The target was the glucosamine kinase GspK from Pseudoalteromonadaceae: MAVRYVLAIDGGGTKVLAELKEQVSGATFRAQAGSASISNDLDLALENIVKVTRDVCQQSGAEPSEIVTVMGVAGGSSQSLAEQLTVMLKLIYEIEFASLQITSDAITSLYGANLGEPCVVIALGTGAVGARLNAQKQTKLVSGWGFTVDDFGGGARIGLMAVQQLLNDIDIYDLPKSRLTIRLSEQLGCTRQTISRWLKQAKPADYAAFSPLVFSLQNDCEAAKAVLTEHTQSVVRLINKSRGNSPLPVILIGGLAKVSQPLLPLALQNELSPCKGDSLTGAAILAVKHYHDIIEKGQPNEP

The starting design was a minibinder of 74 residues: NPLIERLERLLAELIEVLQEAARQGGFTPALDRRLKRVLVQIVRTVGEIRDKALGLPSGEEIARNRRDDRSLYQ

The site on GspK comprised a helical surface, including Asp43 and the stretch from Ser80 to Tyr93, and a region where Asp105 and Ala106 lay near nonpolar strand residues and glycine-rich loops. All structures and binding outcomes described here came from computation, not measurement. Each candidate was made from the best design so far, called the template.

The first candidate changed binder loop residue Asp68 to Gly. The starting design could not be placed reliably on the target, so the aspartate had no assignable contacts. Predicted binding was about the same, and the template was kept. The candidate's placement was also uncertain, leaving no structure to interpret.

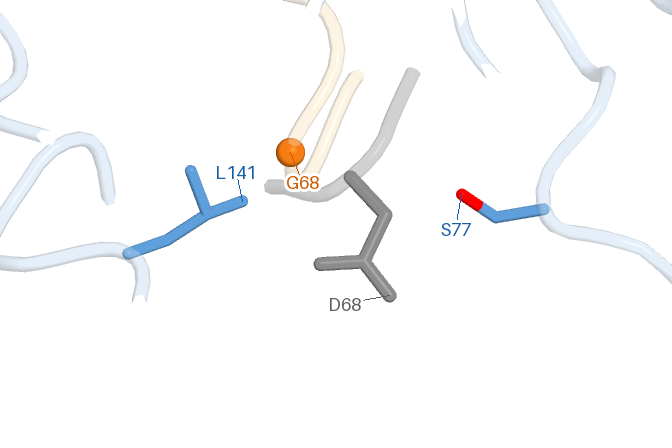
Asp68 to Gly, with the old side chain in gray, the new residue in orange, and target residues Ser77 and Leu141 in blue. The close-ups each come from a single predicted structure, whose polar contacts are dashed; the text follows the consensus of the predictions, so the two can differ.

In the same loop, Arg70, likewise without assignable contacts, was changed to Phe. Predicted binding was stronger, and this candidate became the template. The binder now had a defined position, with the ring against target Ala106, Ser109, Ala123, Val129 and Ile253 and the backbone hydrogen-bonded to target Asp105. This largely nonpolar pocket probably suited an aromatic ring better than a charged group.

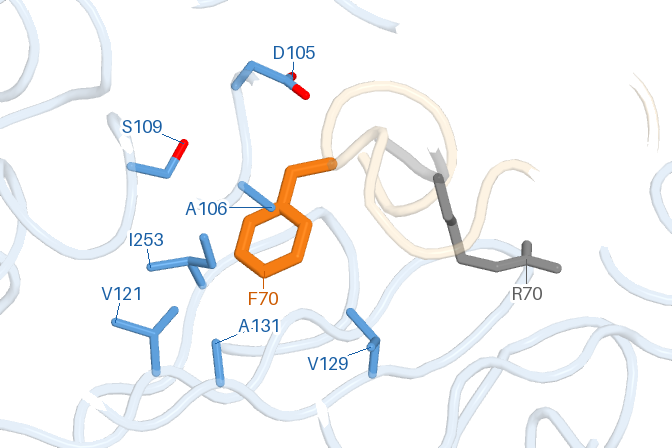
Arg70 to Phe near target Ala106, Val129 and Ile253, with the old binder superimposed on the new pose.

Next, binder Arg67 was changed to Tyr. This loop arginine had hydrogen-bonded to the backbone of target Leu141 and Ser143 and rested against Leu141, Gly144 and Trp145. Predicted affinity hardly moved, so the template stood. Tyrosine touched only target Leu141, which suggested that the arginine's hydrogen bonds offered little net benefit.

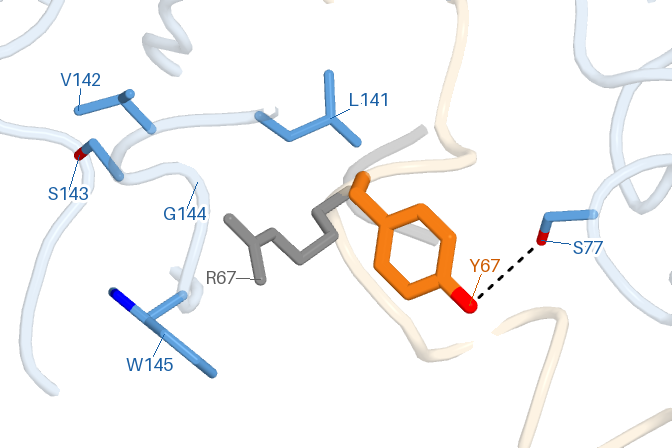
Arg67 to Tyr beside target Leu141, Ser143, Gly144 and Trp145.

In the binder's second helix, Gly47, which only grazed target Gln84, was changed to Tyr. The change was predicted to strengthen binding greatly and was carried forward. The ring lay against target Glu83 and Gln84, and binder Arg44 gained contact with target Leu42. Tyrosine probably filled space that glycine had left empty, and replacing a flexible glycine may also have steadied the helix.

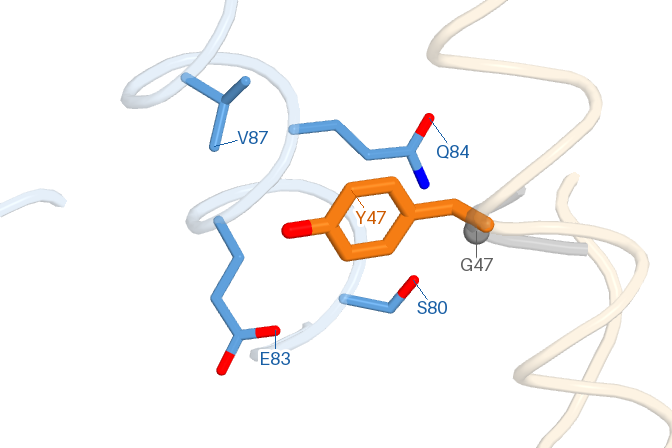
Gly47 to Tyr opposite target Ser80, Glu83, Gln84 and Val87.

Binder Phe70, seated among target Ala106, Ala123, Val129 and Ile253, was then changed to Glu. Predicted affinity was lower, and Phe70 stayed. Glutamate made only glancing contact with target Ala74 and Asp105, while the binder shifted and its Leu72 took over part of the pocket. A carboxylate was presumably costly to bury there, especially beside an acidic residue.

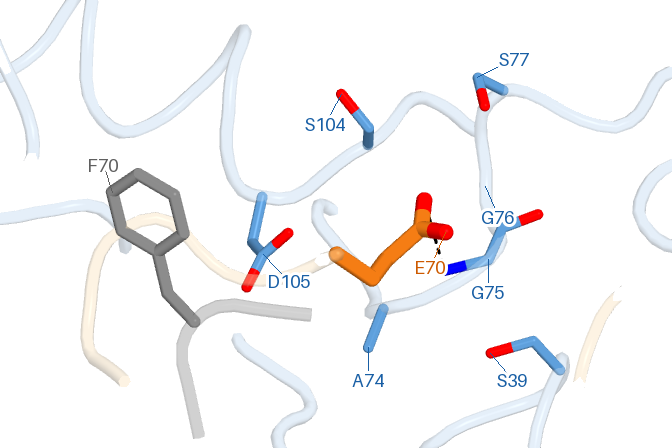
Phe70 to Glu near target Ala74, Ser104 and Asp105, with the old binder superimposed on the new pose.

Another candidate changed binder Asp68 to Ile. In the template, the aspartate hydrogen-bonded to target Ser77 and touched Ser104. Predicted binding was weaker, and the change was dropped. Isoleucine instead met target Val129 and Leu141, and binder Arg67 lost its hydrogen bond to the latter. The bulky, branched side chain may have disturbed the fit of the loop.

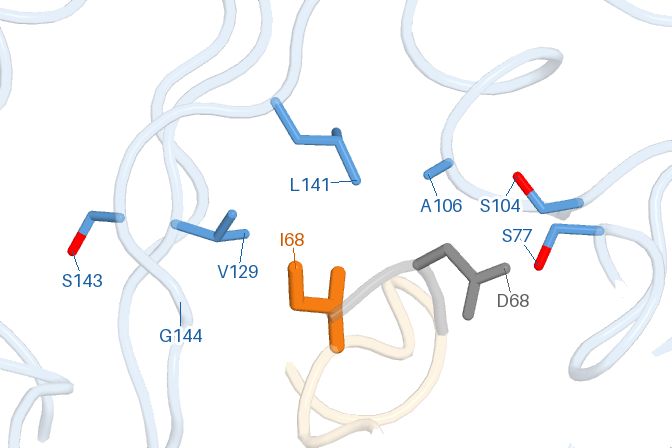
Asp68 to Ile among target Ser77, Ser104, Val129 and Leu141.

Three binder changes were then combined: Leu3 to Asp, Asp68 to Gly and Gln74 to Phe. Leu3, in the first helix, had no lasting target contact, Asp68 bonded to target Ser77, and the terminal Gln74 shared a backbone hydrogen bond with target Gly255. Predicted affinity was essentially unchanged, and none was retained. Asp3 also found no steady partner, Gly68 only brushed the target, and Phe74 lay against target Ile253 and Gly254. Gains and losses could have cancelled.

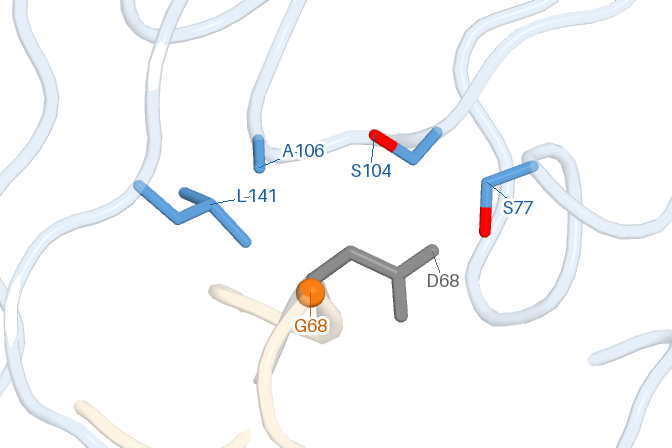
Asp68 to Gly in the combined candidate, near target Ser77, Ser104, Ala106 and Leu141.

In the binder's third helix, Ala63, which rested on target Ser39, was changed to Ile. This was predicted to weaken binding, so alanine remained. Isoleucine reached target Ile38 and Leu81 as well as Ser39, but binder Ile62 lost contact with target Leu81, and binder Arg44 lost its salt bridge to target Asp43. Added bulk here seemed to disrupt the fit elsewhere.

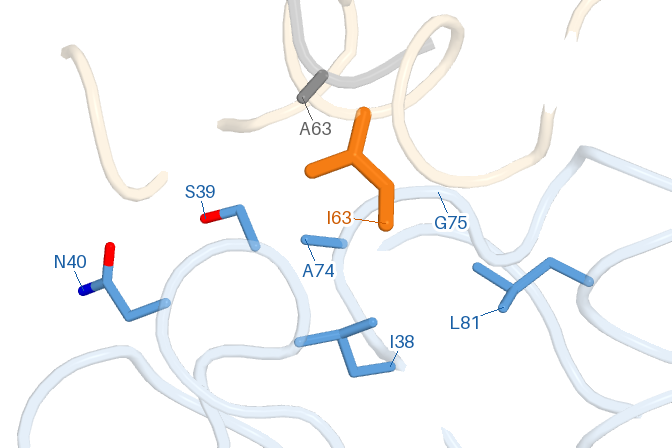
Ala63 to Ile beside target Ile38, Ser39 and Leu81.

Binder Arg44 was next changed to Lys. From the second helix, the arginine had touched target Leu42 and Met88 and formed a salt bridge with Asp43. Predicted affinity was higher, and Lys44 entered the template. Lysine kept the salt bridge and the contact with target Met88 but no longer touched Leu42. The contacts did not explain the gain.

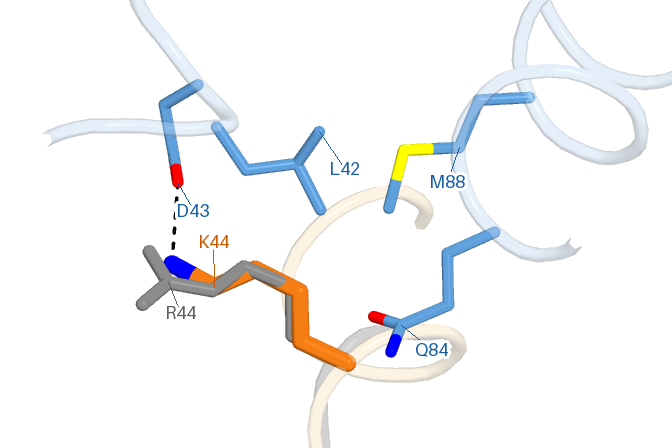
Arg44 to Lys with target Leu42, Asp43 and Met88.

Binder loop residue Leu72, which scarcely reached target Thr126, was changed to Tyr. Predicted binding stayed much as it was, and leucine was kept. Tyrosine hydrogen-bonded to target Asp151, and its backbone to that of target Thr126 and Gly127. However, binder Asp68 and Tyr73 lost backbone bonds to target Ala106 and Gly255, respectively, so the loop may simply have traded interactions.

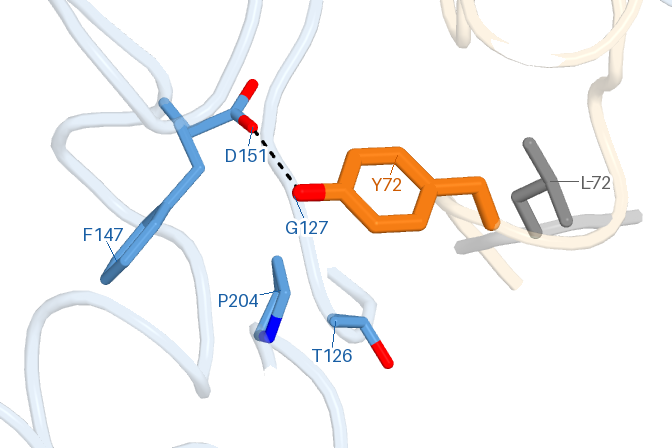
Leu72 to Tyr near target Thr126, Gly127 and Asp151.

In the second helix, binder Val43, which lay against target Val87 and Met88, was changed to Ile. There was little difference in predicted affinity, and the template was unaltered. Isoleucine additionally reached target Ile92, while binder Lys44 lost some packing against target Asp43. Either nonpolar side chain apparently suited this patch.

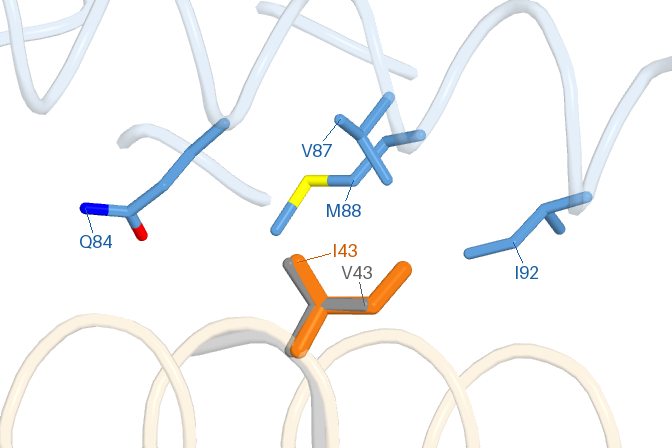
Val43 to Ile facing target Val87, Met88 and Ile92.

Binder Asp68 to Gly was then tried on the current template, where the aspartate touched target Ser104 and Leu141 and hydrogen-bonded to Ser77 and, through its backbone, Ala106. Predicted binding was similar, and Asp68 remained. Glycine made only faint contacts. The earlier penalty for isoleucine therefore seemed to reflect its shape more than the loss of aspartate's bonds.

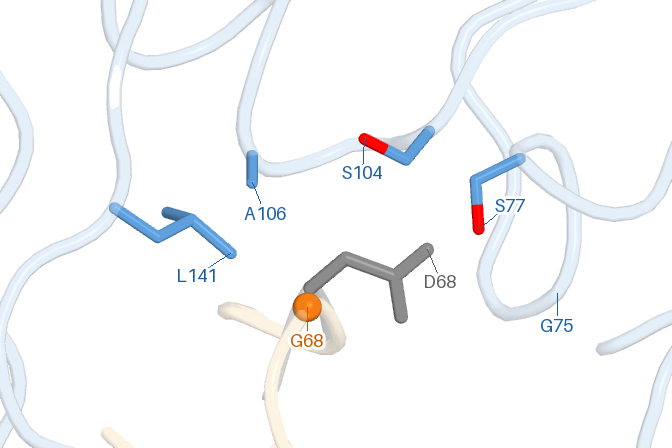
Asp68 to Gly with target Ser77, Ser104, Ala106 and Leu141.

Another candidate combined Gly59 to Ala and Ile62 to Val, in the binder's third helix, with Arg67 to Trp in the loop. Gly59 had grazed target Ser39, Ile62 had touched target Ser78 and Leu81, and Arg67 had bonded to the target backbone at Leu141 and Ser143. Together the changes were predicted to strengthen binding, and all were carried forward. Ala59 met target Leu81, Val62 added target Ser39 to isoleucine's contacts, and Trp67 rested on target Leu141. Closer packing or a steadier helix may have helped, but no single change could be credited.

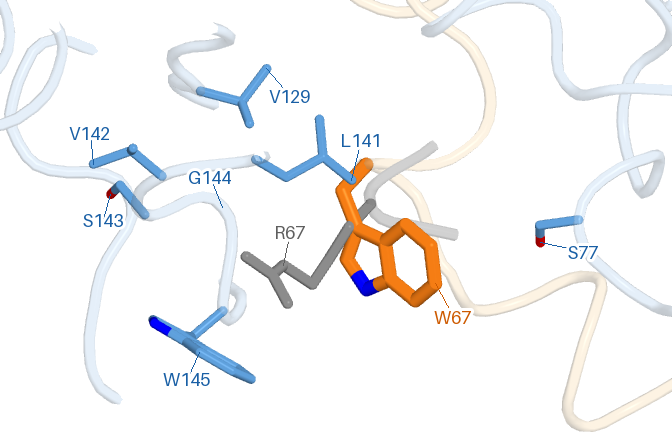
Arg67 to Trp in the combined candidate, beside target Leu141, Ser143 and Trp145.

Binder Asp51, which hydrogen-bonded from the second helix to target Ser80, was changed to Glu. Predicted binding was far weaker, and aspartate was retained. Glutamate preserved the bond, but the binder shifted, and its Val62 lost contact with target Ser39 and Leu81. Accommodating the extra methylene group may have pushed the binder out of alignment.

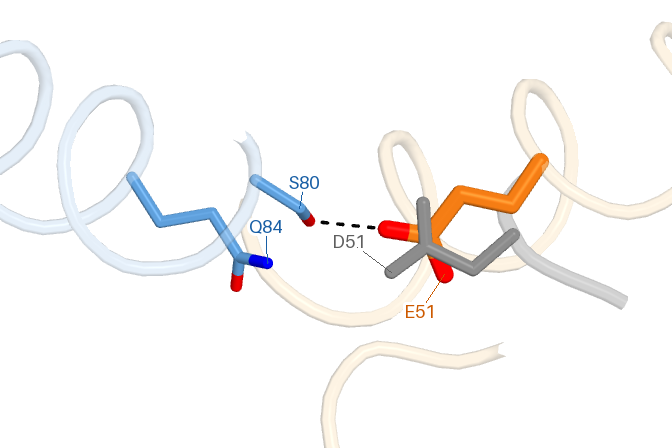
Asp51 to Glu near target Ser80 and Gln84.

Binder Tyr47, lying against target Glu83 and Gln84, was changed to Phe. Predicted affinity was lower, so tyrosine stayed. Phenylalanine kept those contacts and added target Val87, but binder Asp68 lost backbone bonds to target Asp105 and Ala106. The hydroxyl may have suited the polar surroundings, although no specific hydrogen bond accounted for its advantage.

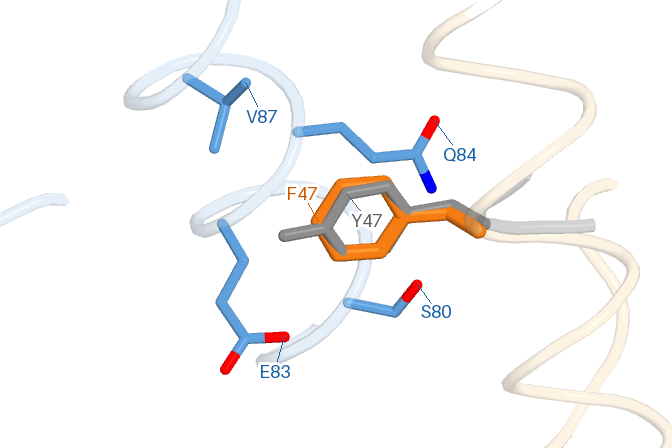
Tyr47 to Phe opposite target Glu83, Gln84 and Val87.

The best design overall carried Arg44 to Lys, Gly47 to Tyr, Gly59 to Ala, Ile62 to Val, Arg67 to Trp and Arg70 to Phe. Its interface was confidently modelled, and its predicted binding was far stronger than that of the start. Its sequence was: NPLIERLERLLAELIEVLQEAARQGGFTPALDRRLKRVLVQIVKTVYEIRDKALGLPSAEEVARNRWDDFSLYQ

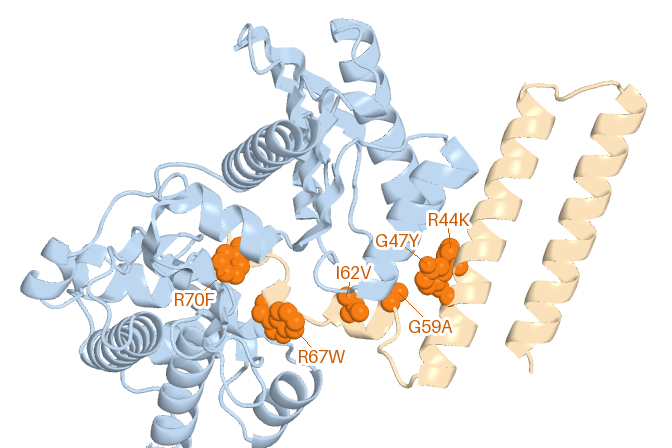
The final complex, with the target in pale blue, the binder in pale orange, and side chains differing from the start as orange spheres.

The predictions favored a binder that held GspK in two regions. In the loop, they favored Phe70 for the pocket lined by target Ala106, Ala123, Val129 and Ile253. In the second helix, they favored Tyr47 against target Glu83 and Gln84, Lys44 paired with target Asp43, and the short Asp51 at target Ser80, with either Val or Ile at binder position 43. Between these regions, the best design placed compact nonpolar residues at positions 59, 62 and 63 against target Ser39 and Leu81.

The predictions disfavored Arg or Glu at binder position 70, Gly or Phe at 47, bulky Ile at 63 or 68, and the longer acid at 51. Added local contacts did not reliably raise predicted affinity, since they often came with losses elsewhere in the interface.